Mutating a minibinder against a Geovibrionaceae shikimate kinase

The target is shikimate kinase from Geovibrionaceae, possibly just one domain of it: MKNIYLIGFMGTGKSSVGRLLAEDLGASYVDTDQMVIEKTGREITNIFEEDSEEDFRRLETEVLSEVVDKENLVVSTGGGIVVTMGNLEAMRQTGFVVTLIADANTILERISSDETCRPLLEVEEPFEEIKRLLFERASFYINAHHIVDTSDITPREAADCILEKLKEYNG

The starting design is an 83-residue helical minibinder: GPDLVYMVRDSAYHFSRIVQDDEVFERFLEALREYPEQGEEVLEAFEEQLEGARHLAETSGEEWAEENVELIERRIERVREEL

The site centres on a helical stretch of the target that presents hydrophobic L134, F135, A138, F140 and I142 alongside polar S139 and N143. On one side lie M85 and E89, and on the other are the strand residues I101, I147 and D149 and the loop residue D103. The binder meets this surface mainly with helices 2, 4 and 5.

All structures here are computed, and every shift in binding is a prediction, not a measurement. Each variant is built on and compared with the best design so far, which I call the working design.

With S16L/A53Y, predicted binding is much weaker. Binder S16, in helix 2, originally sits against target F140, while A53, in helix 4, only grazes target I142. Both replacements are bulkier and may crowd the interface, but the variant has no reliable binding mode, and the two effects cannot be separated.

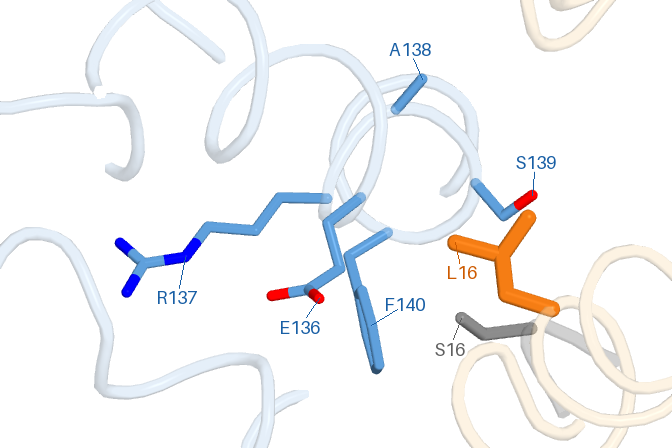
S16L near target E136 to F140, with the variant overlaid on the earlier design's pose, the old side chain in gray, the new one in orange and target residues in blue. The close-ups each come from a single predicted structure, whose polar contacts are dashed; the text follows the consensus of the predictions, so the two can differ.

Y13Q makes predicted affinity fall sharply. The helix 2 tyrosine rests on target M85, a favorable pairing of an aromatic ring with methionine. The glutamine variant cannot be placed with confidence, which suggests that a smaller, polar side chain is a poor substitute for that ring.

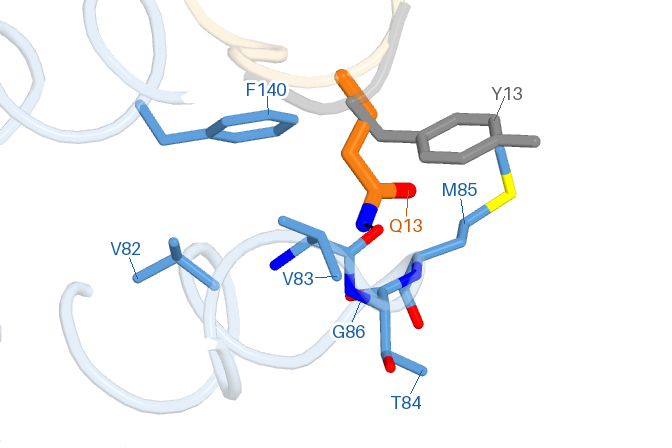
Y13Q with target V82 to G86 and F140.

Q49M scores far below the working design in the prediction. Binder Q49, in helix 4, both leans on target I142 and hydrogen bonds to target N143. Methionine has a similar reach but no amide, so losing the polar partner for N143 is a plausible cause, although there is no dependable pose to check.

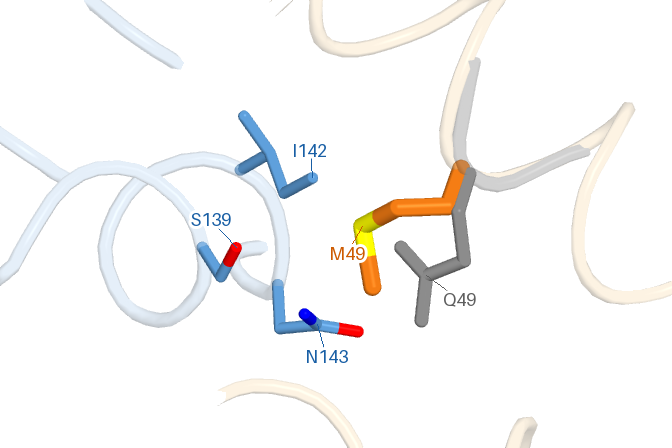
Q49M overlaid on the earlier design's pose, with target S139, I142 and N143.

For D10N/T59V, predicted binding is much stronger. Position 10, in helix 1, only brushes target E89 before and after, though asparagine removes a negative charge near that glutamate. At position 59, in helix 4, valine keeps threonine's contact with target I101 and also touches D149. Trading a hydroxyl for a methyl may suit the neighboring isoleucine, but neither mutation is tested alone. The pair becomes the working design.

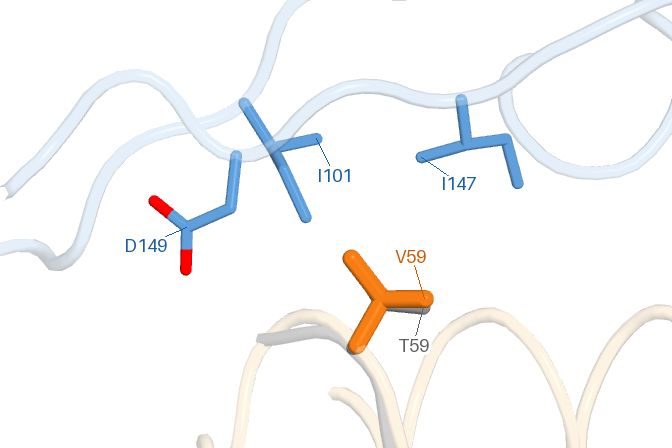
T59V with target I101, I147 and D149.

The predicted effect of S11R/Q20V is strongly negative. Binder S11 is a loop residue at the fringe of target E89, and Q20, in helix 2, lies against target F135 and hydrogen bonds to its backbone. Valine cannot make that bond, and arginine needs far more room than serine. Either could explain why no convincing complex emerges.

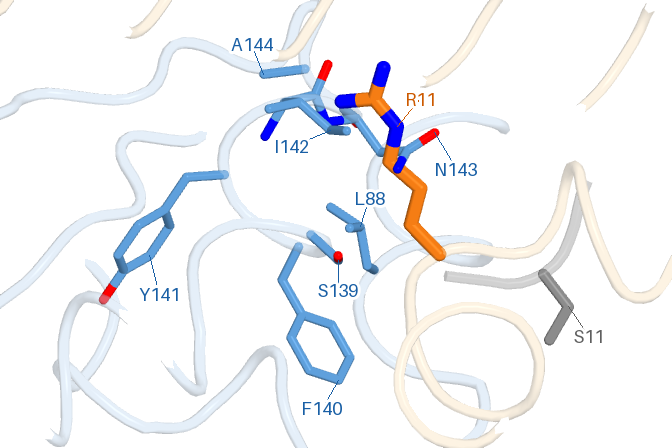
S11R overlaid on the earlier design's pose, with target L88 and S139 to A144.

Q20N/G52K leaves predicted affinity about level. The shorter amide at 20 gives up target F135 and bonds to the backbone of E136 instead. In helix 4, where glycine hardly reaches target I142, K52 lies along it and hydrogen bonds to N143. Elsewhere, binder N68 gains a bond to target S139, while A12 loses touch with target N143, and V59 with target I101 and D149. Gains and losses may cancel, and the working design stays as it is.

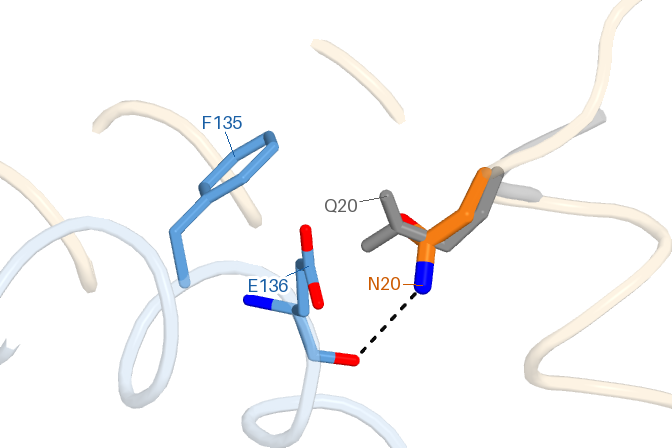
Q20N with target F135 and E136.

V19A/N68Q also makes little difference to predicted binding. Position 19, in helix 2, is marginal to target S139 with either side chain. In helix 5, N68 touches target F135 and A138, whereas Q68 keeps A138, drops F135 and hydrogen bonds to S139. Binder Q20 also picks up target E136. The extra polar bond brings no evident net benefit, and neither mutation is kept.

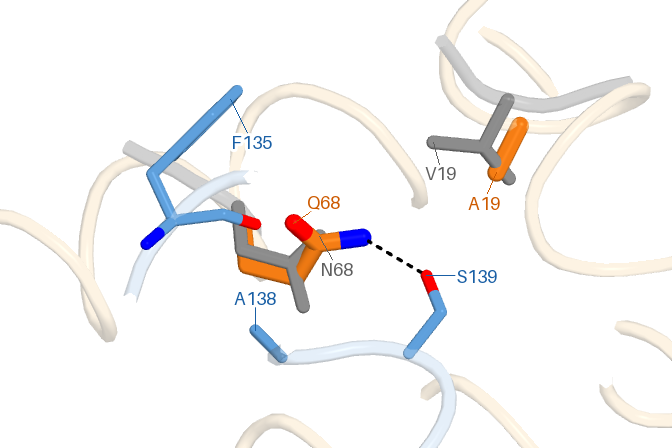
N68Q and V19A with target F135, A138 and S139.

With N68F, the modelled interface improves greatly. Phenylalanine keeps the contacts with target F135 and A138 and extends to S139 and I142. Alanine's small side chain probably leaves room between the larger F135 and I142, and a ring can cover that nonpolar surface better than an amide. Binder V59 loses target I101 and W64 loses target A138, apparently an affordable price. This single mutation joins D10N/T59V in the working design.

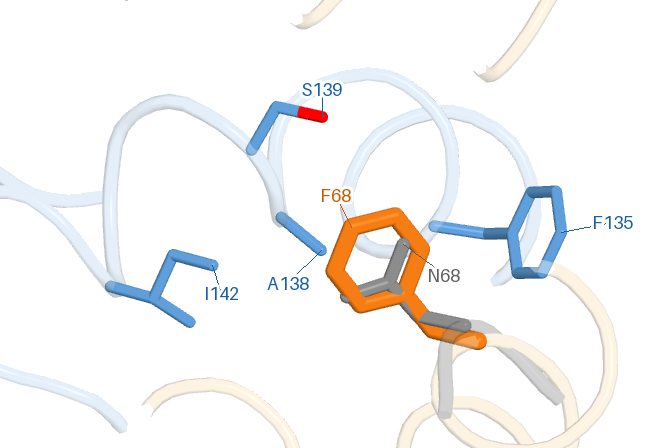
N68F with target F135, A138, S139 and I142.

Q49K/V59H lowers predicted affinity. K49 reproduces glutamine's contact with target I142 and its bond to N143, while H59 only skims target I101, I147 and D149, losing valine's closer fit against D149. In helix 2, S16 gains a bond to target S139, and Q20 shifts its packing from target F135 to E136, bonding to that backbone. The looser fit at 59 is a reasonable suspect, but the new charge at 49 could also contribute.

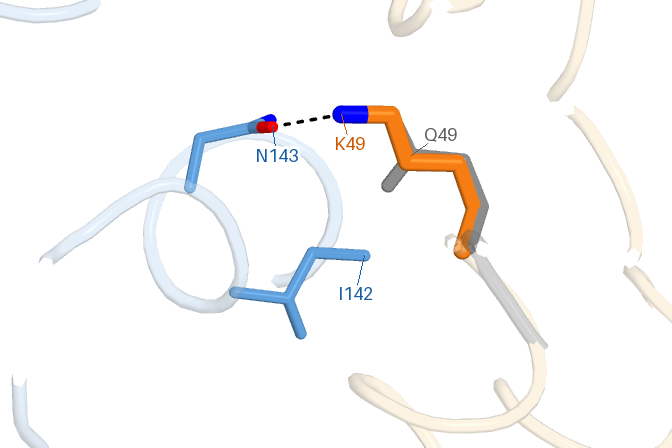
Q49K with target I142 and N143.

Predicted binding is essentially unchanged by F15L. Both side chains sit against target S139 from helix 2, so this contact does not seem to need an aromatic ring. The working design retains F15.

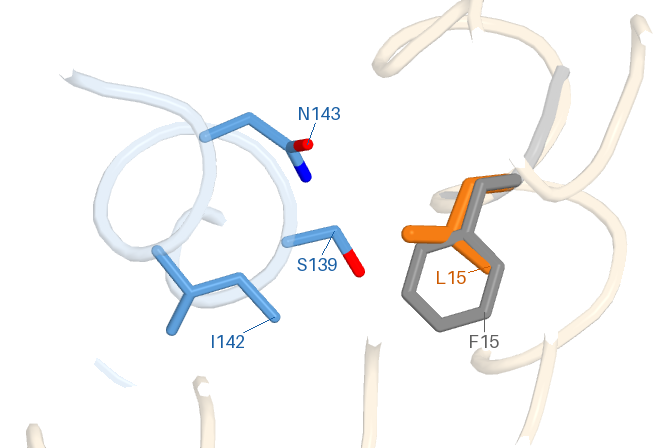
F15L with target S139, I142 and N143.

S16N scores about even with the working design in the prediction. Asparagine still touches target F140, and now also meets S139 and hydrogen bonds to both S139 and the backbone of E136. Meanwhile, binder E62 loses its bond to the backbone of target A104. That loss, or the cost of stripping water from an amide, may offset the new bonds. S16 stays.

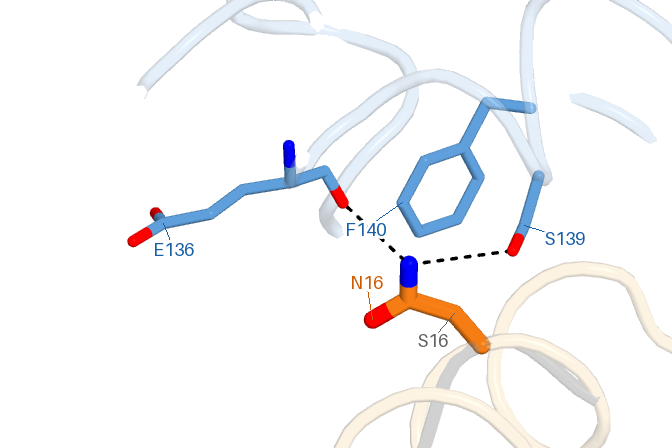
S16N with target E136, S139 and F140.

The predicted effect of N10E is neutral. Either residue makes only glancing contact with target E89. Since a negative charge can return here at no clear cost, the earlier gain from D10N/T59V more likely comes from the valine, although glutamate is not an exact stand-in for the original aspartate. N10 is retained.

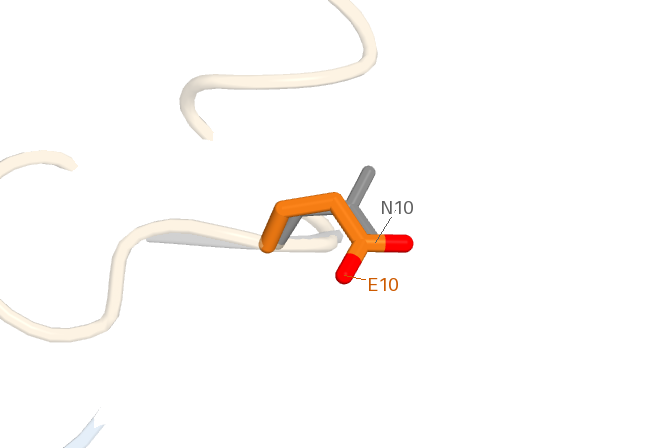
N10E, with no target residue near enough to be drawn.

With W64M, the modelled interface deteriorates severely. The helix 5 tryptophan spans target K131, L134 and F135. Methionine still reaches L134 and F135 but not K131, and a new bond from binder S16 to target S139 does not make up the difference. Being hydrophobic seems insufficient here, and the broad, rigid indole probably covers the patch in a way that a thin, flexible chain cannot.

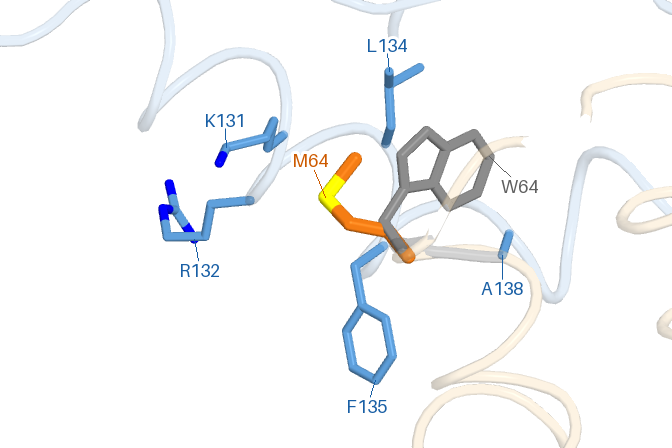
W64M with target K131, R132, L134, F135 and A138.

Predicted affinity drops steeply for S16L/E62K, which yields no trustworthy pose. Binder S16 normally meets target F140. E62, in a binder loop, sits against the like-charged target D103 and hydrogen bonds to the backbone of A104. Lysine would remove the repulsion but probably sacrifice that bond. Both variants containing S16L fare badly while the similarly sized asparagine is tolerated, so a nonpolar residue at 16 is suspect, though leucine is never tested alone.

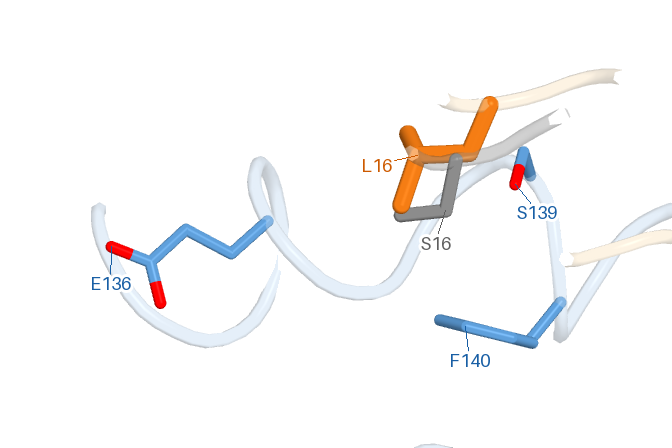
S16L with target E136, S139 and F140.

L56R gives far weaker predicted binding. From helix 4, leucine nestles among three target isoleucines, I101, I142 and I147. Arginine would push a long, charged side chain into that greasy patch, a likely reason why the variant finds no well-defined position on the target.

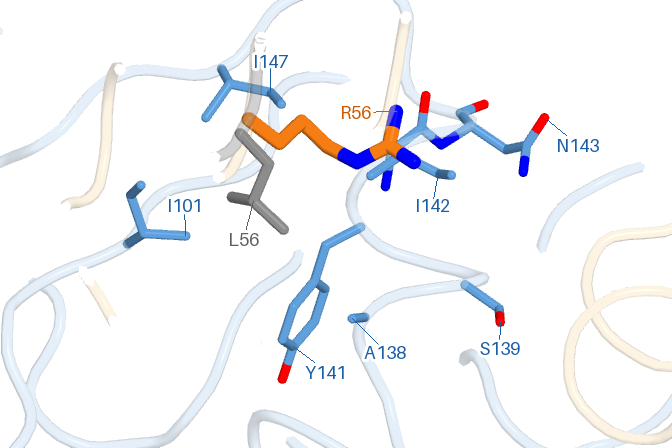
L56R overlaid on the earlier design's pose, with target I101, A138, S139, Y141, I142, N143 and I147.

For S60K/E62Y, predicted affinity falls. Binder S60, in helix 4, is barely within reach of target I101 and D149, whereas K60 lies against D149 and forms a salt bridge with D152. Y62 removes the like-charge pairing with target D103, covers I101, A102 and D103, and hydrogen bonds to D149 and the D103 backbone. It does lose the bond to the A104 backbone, but the contacts mostly look favorable and do not readily explain the decline. The pair is dropped.

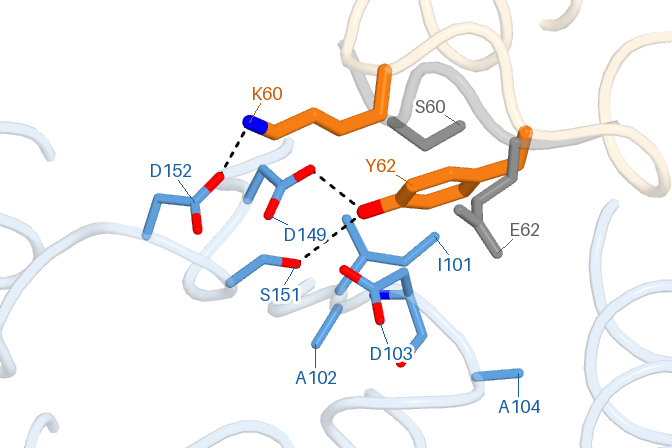
E62Y and S60K with target I101 to A104, D149, S151 and D152.

The best design overall is D10N/T59V/N68F, which has a confidently modelled interface and much stronger predicted binding than the start: GPDLVYMVRNSAYHFSRIVQDDEVFERFLEALREYPEQGEEVLEAFEEQLEGARHLAEVSGEEWAEEFVELIERRIERVREEL

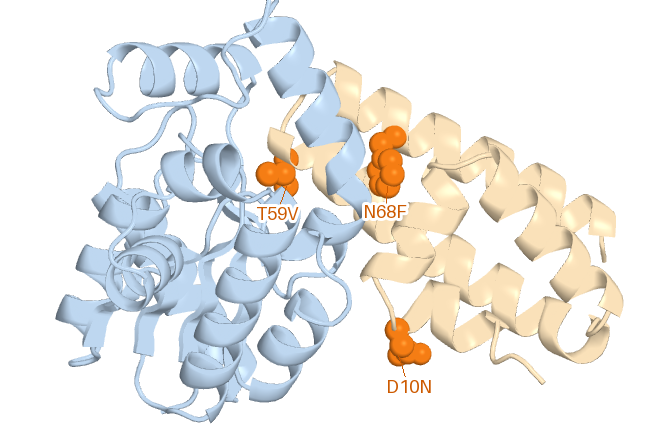
The whole final complex, with the target in pale blue, the binder in pale orange and the side chains that differ from the start as orange spheres.

What the predictions favor against this target is well-fitted coverage of its hydrophobic surface. That means a large aromatic at binder position 64 over target K131, L134 and F135, phenylalanine at 68 across F135, A138, S139 and I142, leucine at 56 among the isoleucines, and tyrosine at 13 against M85. A compact nonpolar residue at 59, beside the target's strands, also appears helpful.

Around that core, the models favor a hydrogen-bonding side chain at binder position 49 for target N143, preferably glutamine. More tentatively, they favor an amide at 20 that can reach the backbone of target F135 or E136, and a small polar residue at 16 beside target F140. Binder A12 supplies a backbone bond to target E89, while positions 10 and 15 tolerate the substitutions tried.

The predictions argue against putting charge into the isoleucine patch, giving up the rings at 13 and 64, or making 49 nonpolar. Leucine at 16 looks risky, and neither variant that replaces E62 helps, despite its proximity to target D103. Extra hydrogen bonds and a salt bridge bring no predicted gain in the variants that add them, so fit on the nonpolar surface looks like the better priority.